The target is a VOC family protein from Hyphomicrobiales.

Target sequence: MTTQTIFPHLCIQGAADAVEFYKKALGATEVMRVPHEDGKRLMHAAIDIDGAQVFIHDDFPEYAECRPDKFGPPTRIGKTSVTVHINVKNCDAAFKRAKDAGAETVMEPHDAFWGDRYAQVVDPFGHSWSFAHTPAKTS

Starting minibinder: MKFEDFLKEMRKYRPFNQDPDAEALVKFVEDGEVKREGHVFVEKGYIIISLFGRDYIFKKAEYAAQLLYLFAKANNFEVVLEELN

Computed backbone of the complex, before any changes:
Amino acid sequence: MTTQTIFPHLCIQGAADAVEFYKKALGATEVMRVPHEDGKRLMHAAIDIDGAQVFIHDDFPEYAECRPDKFGPPTRIGKTSVTVHINVKNCDAAFKRAKDAGAETVMEPHDAFWGDRYAQVVDPFGHSWSFAHTPAKTS
Amino acid sequence: MKFEDFLKEMRKYRPFNQDPDAEALVKFVEDGEVKREGHVFVEKGYIIISLFGRDYIFKKAEYAAQLLYLFAKANNFEVVLEELN
């Protein structure tokens, strides 16, 4: 079994909705969630995408007085500097699934110069995802 | 163990009573081995858990305990605290 050592840890406005979106868009399964006392936001959630976990939490700008706010969701900051890449069996199918669930196209599936079939989307919460597979050689 | 019993156990430790400057190590144990560590401490009246490279900030101890409980339950871990002060 492979031990995961790097975990994307995403800040999202509307984390509960995002978990449902990722189930639909990325084939994610929910591992756990921890609600916030306000009954709406999530303090923490974990999802599994093809055997790799991704952590998620809501935006809590009101706690900046306790801890300096060094993070924020793309919807508040206006952009993200990270794309989470997923190696998939079929790039075109993964892209279509994400688009059908509501993601926005950044790059349509295409044959990249490094040899992969590659695509990129931005989800409704402002996070960037890319998909690729390496086409099989004919021999 | 039910959450209510877990919470009662956590309240035996100073951070979960939000004592000023209280702190403890949190260890998640499976089969006698520590699988993950965290830190719980009190700052400016908040109880804070450092876990997964992030500070989780709580106004009320029961919600801090809920994080530990649900993470442990999802992974079949036991939770062990060691007070640092």
């Amino acid at each position: 079994m492979t031990t995961q050592t790097i975990f994307p840890h995403l800040c999202i406005q509307g984390a509960a909705d995002a978990v449902e979106f990722y189930k639909k868009a990325l084939g994610a399964t929910e591992v756990m969630r921890v609600p916030h006392e306000d009954g709406k936001r999530l303090m923490h959630a974990a999802i599994d995408i093809d055997g790799a976990q991704v952590f998620i939490h809501d935006d809590f700008p009101e706690y900046a007085e306790c801890r300096p706010d060094k993070f924020g969701p793309p919807t508040r900051i206006g952009k993200t500097s990270v794309t989470v890449h997923i190696n998939v069996k079929n790039c075109d199918a993964a892209f279509k699934r994400a688009k059908d669930a509501g993601a926005e196209t950044v790059m349509e599936p295409h044959d990249a110069f490094w040899g992969d079939r590659y695509a990129q989307v931005v989800d409704p919460f402002g996070h960037s995802w890319s998909f690729a597979h390496t086409p099989a050689k004919t021999s | 163990m039910k959450f209510e019993d877990f919470l009662k156990e956590m309240r035996k430790y100073r951070p979960f009573n939000q004592d000023p400057d209280a702190e403890a190590l949190v260890k998640f144990v499976e089969d006698g081995e520590v699988k993950r560590e965290g830190h719980v401490f009190v700052e400016k009246g908040y109880i804070i858990i450092s876990l997964f490279g992030r500070d989780y900030i709580f106004k009320k101890a029961e919600y801090a305990a809920q994080l530990l409980y649900l993470f442990a339950k999802a992974n079949n871990f036991e939770v062990v605290l060691e007070e640092l002060n």

All structures and effects on binding here are computed, so treat them as plausible estimates rather than measurements.

Design 1. With the starting binder as the reference, what do Y46I and Y56H do?

Result: Predicted affinity decreases. On strand 4, histidine 56 still touches target M43 but loses the tyrosine's hydrogen bonds to target H9 and H44, perhaps because it is shorter. On strand 3, isoleucine 46 gives up the packing against target Y63 and C66. Either loss could be responsible.

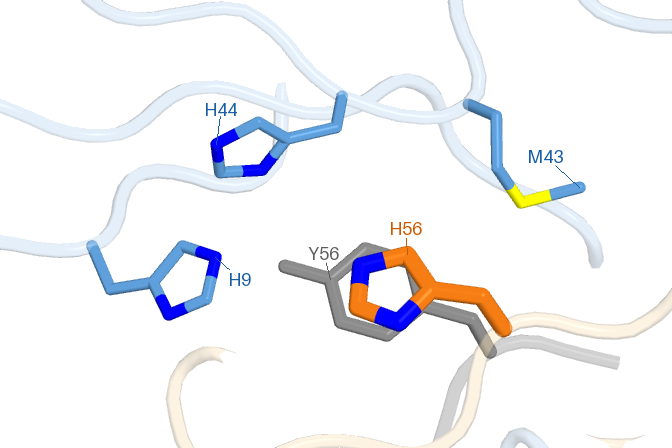
Y56H beside target H9, M43 and H44, with the old side chain gray, the new one orange and the target's residues blue. These views use one predicted model apiece and draw its polar contacts as dashes; some don't hold up in repeat predictions, and the text doesn't count them.

Design 2. How does the binder fare with R54A and I57L, both on strand 4?

Result: It scores about level with the reference, which stays. Alanine loses the arginine's hydrogen bond to target H57 and only grazes H9. Leucine preserves the packing on target Y63, C66 and R67 and adds a backbone hydrogen bond to that tyrosine. Either the arginine contributes little or the leucine makes up for it.

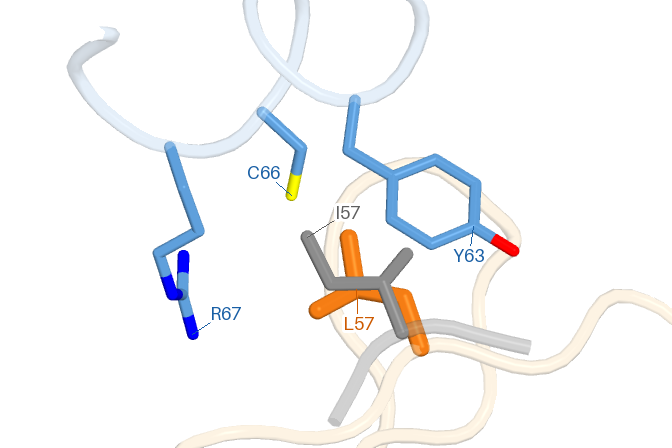
I57L with target Y63, C66 and R67.

Design 3. What follows from K59N in a loop and Y63R on helix 2?

Result: The pair is expected to hurt greatly. Both original residues rest against target E37. Arginine might seem a natural partner for that glutamate, but the variant cannot be placed reliably, so its contacts offer no explanation.

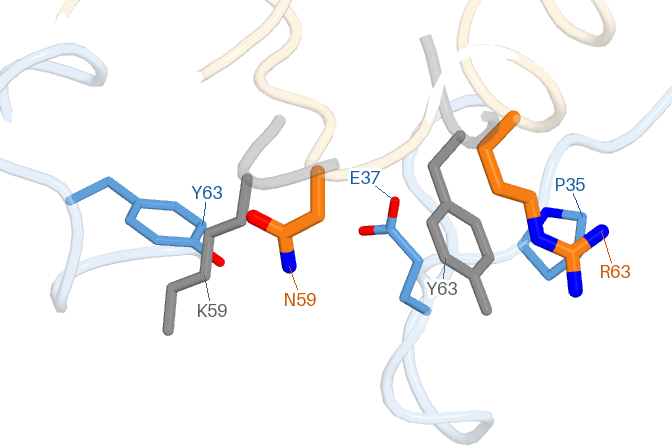
Y63R and K59N with target P35, E37 and Y63.

Design 4. Are F41Q on strand 2 and Q66V on helix 2 expected to help or hurt?

Result: Predicted affinity falls sharply. In the reference, binder F41 lies against target R67, and binder Q66 against target P35. The variant has no dependable bound structure, and the two effects cannot be separated.

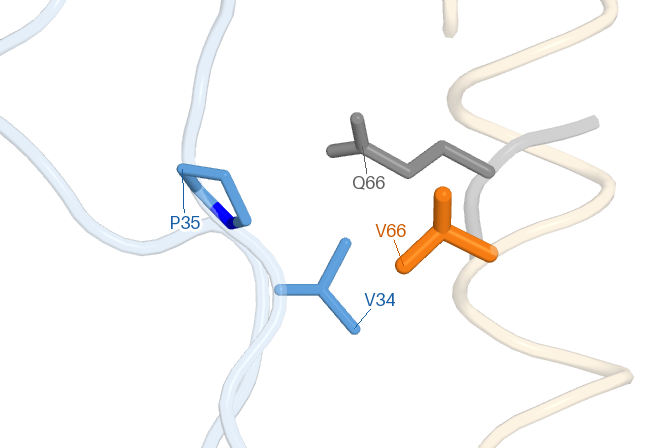
Q66V near target V34 and P35.

Design 5. What happens when Y46L accompanies K59N?

Result: This is expected to be a much weaker binder, and its placement is uncertain. Leucine removes the ring that meets target Y63 and C66, while asparagine shortens the side chain lying along target E37. K59N also occurs in design 3, which makes it suspect, though it is never tried alone.

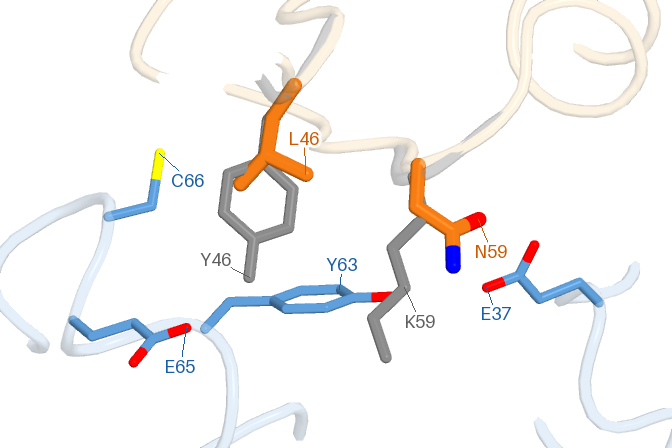
Y46L and K59N overlaid on the reference, with target E37, Y63, E65 and C66.

Design 6. Where do I57S and Q66F leave the binder?

Result: It scores far below the reference, with no clear binding mode. Serine is small and polar, so it probably cannot replace isoleucine against target Y63, C66 and R67. A bulky phenylalanine beside target P35 may also fit poorly.

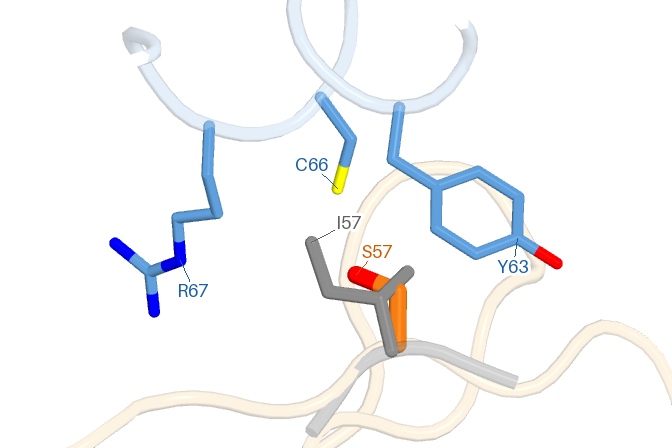
I57S overlaid on the reference, with target Y63, C66 and R67.

Design 7. What is the effect of introducing tyrosines through R54Y and F71Y?

Result: Predicted affinity increases, and this design becomes the reference. Binder Y54 keeps the arginine's packing on target H9 and H57 and its hydrogen bond to H57, and also reaches target F71. A ring plausibly suits these aromatic neighbours better than a flexible, charged chain. On helix 2, binder Y71 touches target M32 as the phenylalanine does, so the contacts point to position 54 without proving it responsible.

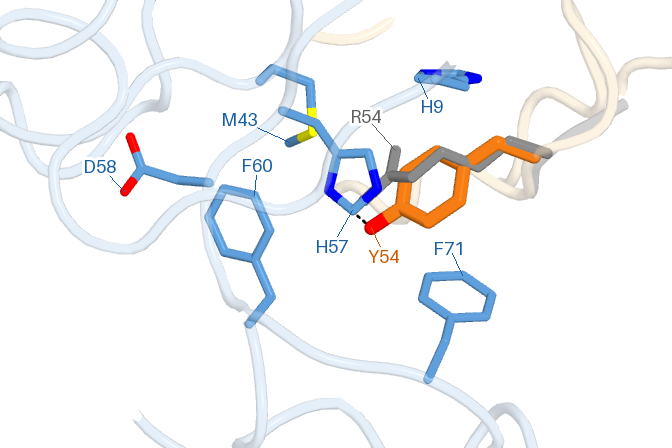
R54Y among target H9, H57, F71 and nearby residues.

Design 8. How do Y46H and F52T compare with the new reference?

Result: Together they are expected to hurt. Histidine 46 stays on target C66 but lacks the hydrogen bond that the tyrosine makes to target E65 in this reference. In its loop, threonine 52 retains the backbone hydrogen bond to target H9 and the contact with F55, yet no longer reaches target H44, presumably for lack of a ring. Binder E43 also loses its salt bridge to target R67.

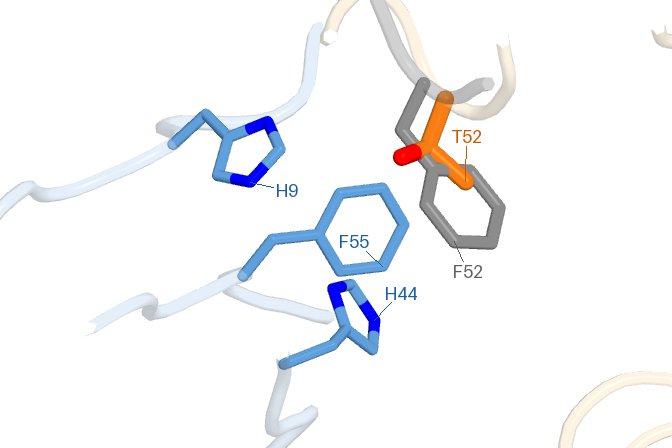
F52T with target H9, H44 and F55.

Design 9. What do I57K and L70I do to predicted affinity?

Result: It decreases greatly, and no reliable complex emerges. Lysine puts a positive charge where isoleucine packs beside target R67, so repulsion is a reasonable guess. The differently branched isoleucine 70 could also disturb the fit of helix 2 against target V34.

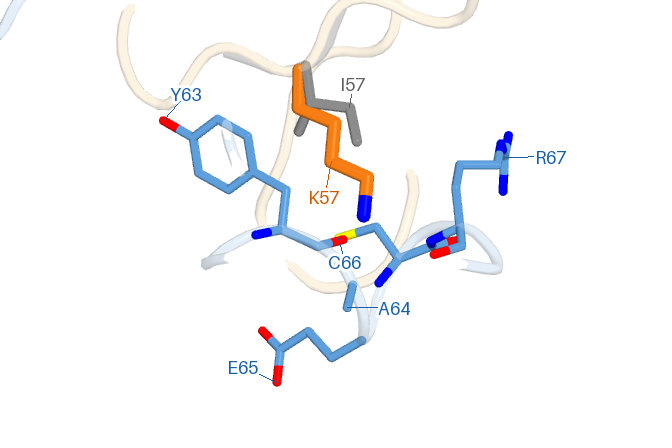
I57K overlaid on the reference, with target residues Y63 through R67.

Design 10. How does the binder respond to E37R on strand 2 and S50E on strand 3?

Result: It scores above the reference, and both substitutions carry forward. Serine 50 has no lasting contact with the target, whereas the longer, negative glutamate forms a salt bridge with target R67. Binder I48 now packs against that arginine too, although binder Y46 loses its hydrogen bond to target E65. Binder position 37 makes no consistent contact before or after, so S50E is the likelier contributor.

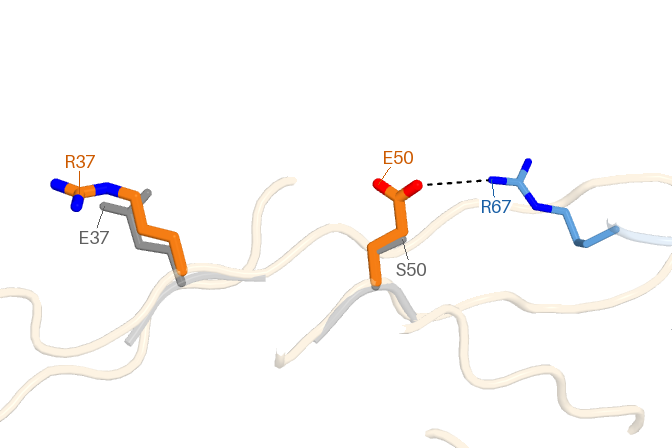
S50E and E37R with target R67.

Design 11. What comes of I48L on strand 3 together with Y54A?

Result: A much weaker binder is expected. Alanine gives up the packing on target H57 and F71 and the hydrogen bond to H57, and hardly reaches H9. Leucine 48 only brushes target R67. Alanine 54 is tolerated in design 2, but there it replaces arginine and has a different companion substitution.

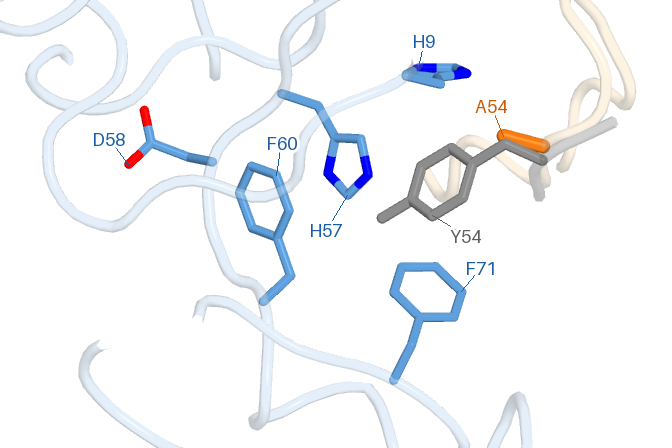
Y54A with target H9, H57, D58, F60 and F71.

Design 12. Does a design with K44Q and Y54W score above or below the reference?

Result: It scores below. Tryptophan keeps the packing on target H9, H57 and F71 but not the hydrogen bond to H57, suggesting that a ring alone is not enough. In its loop, glutamine 44 loses the lysine's hydrogen bond to the backbone of target E65, which may matter as well.

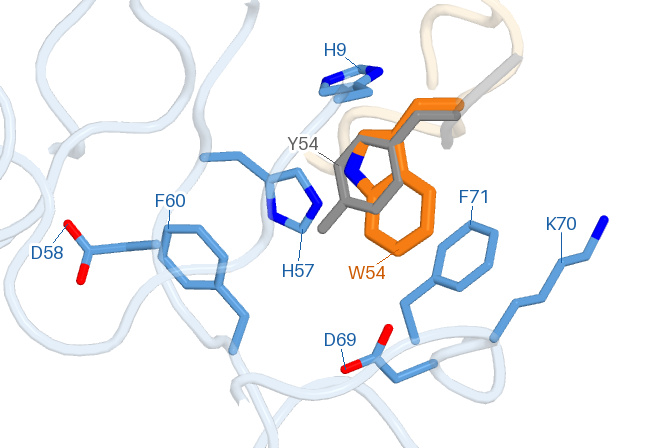
Y54W among target H9, H57, F71 and their neighbours.

Design 13. What about I48Y combined with Y54Q?

Result: Predicted affinity drops steeply. Glutamine 54 still touches target H9 and F71 but loses H57 altogether. Tyrosine 48 maintains contact with target R67, yet binder F41 and E43 lose theirs, and binder K44 lets go of target E65. The larger residue at 48 may be crowding its neighbours.

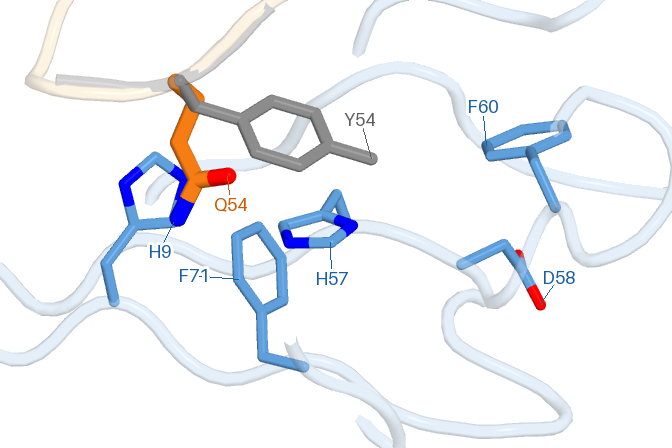
Y54Q with target H9, H57, D58, F60 and F71.

Design 14. How do F41V and L70F change the prediction?

Result: The design is expected to be a stronger binder and takes over as the reference. Phenylalanine 70 lies against target M32, whereas leucine meets target V34, and aromatic rings often pair well with methionine. Binder Y63 gains contact with target P35 and H36, and binder I48 with target C66. Valine 41 scarcely reaches target R67, so a ring there appears dispensable. Helix 2 may sit better, though neither substitution is tested alone.

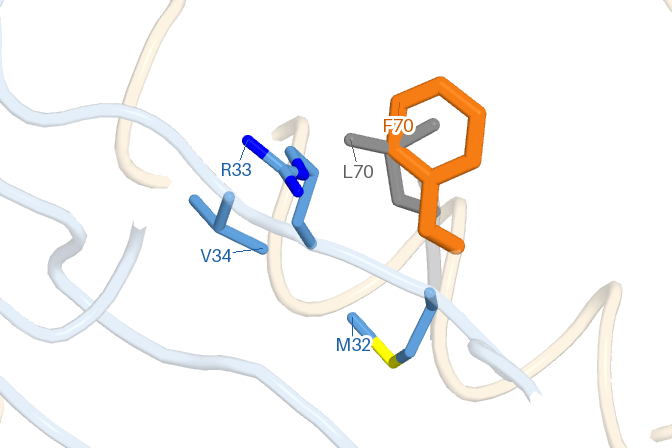
L70F beside target M32, R33 and V34.

Design 15. What is expected of Y46H with Y56N?

Result: They are predicted to hurt badly, leaving the binder's placement unresolved. Asparagine is probably too short to reproduce the tyrosine's hydrogen bonds to target H9 and H44, echoing the histidine in design 1. Histidine 46 also offers less surface to target Y63 and C66.

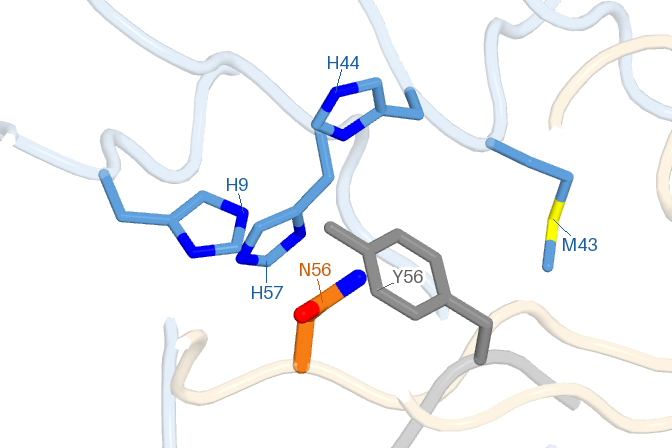
Y56N overlaid on the reference, with target H9, M43, H44 and H57.

Design 16. How does the pairing of K44D and Y63K turn out?

Result: It scores far below the reference. Lysine 63 stays against target E37 but loses the ring's contacts with target P35 and H36. Aspartate 44 cannot donate the lysine's hydrogen bond to the backbone of target E65. Binder E43 also loses its salt bridge to target R67 and ends up near the like-charged E65, while binder Y46 leaves target Y63 and C66.

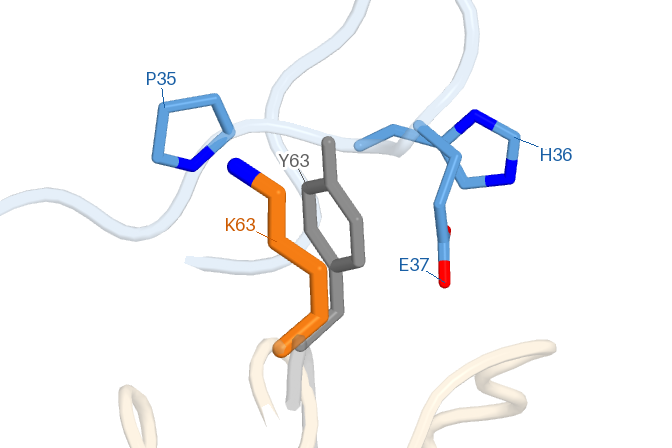
Y63K with target P35, H36 and E37.

The best overall is design 14, which carries E37R, F41V, S50E, R54Y, L70F and F71Y. It scores far above the starting binder, and its interface is predicted with confidence.

Final sequence: MKFEDFLKEMRKYRPFNQDPDAEALVKFVEDGEVKRRGHVVVEKGYIIIELFGYDYIFKKAEYAAQLLYFYAKANNFEVVLEELN

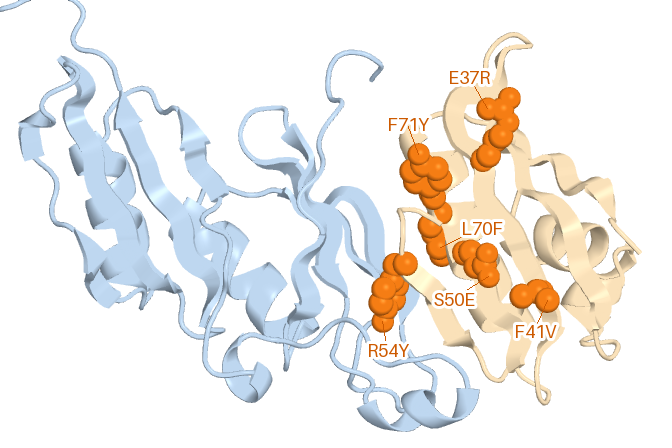
The final complex, with the target pale blue, the binder pale orange and side chains that differ from the start as orange spheres.

The predictions favor aromatic side chains against this target's strand histidines. Binder F52 covers target H44 and F55, binder Y56 hydrogen-bonds to target H9 and H44, and binder Y54 combines ring packing with a hydrogen bond to target H57. Around target R67, they favor acidic residues at binder positions 43, 50 and 55. Binder Y46, I48 and an isoleucine or leucine at 57 supply the packing on target Y63, C66 and R67, while binder K44 reaches the backbone of target E65. Along the target stretch from M32 to E37, the preferred binder has rings at 63 and 70, supported by K59, Q66 and L67.

Because substitutions come in pairs, what to avoid at any single position is an inference. The predictions disfavor designs that shrink the binder's rings at 46, 52 or 56, replace its tyrosine at 54, put serine or lysine at 57, place a positive charge at 63, or give up the lysines at 44 and 59.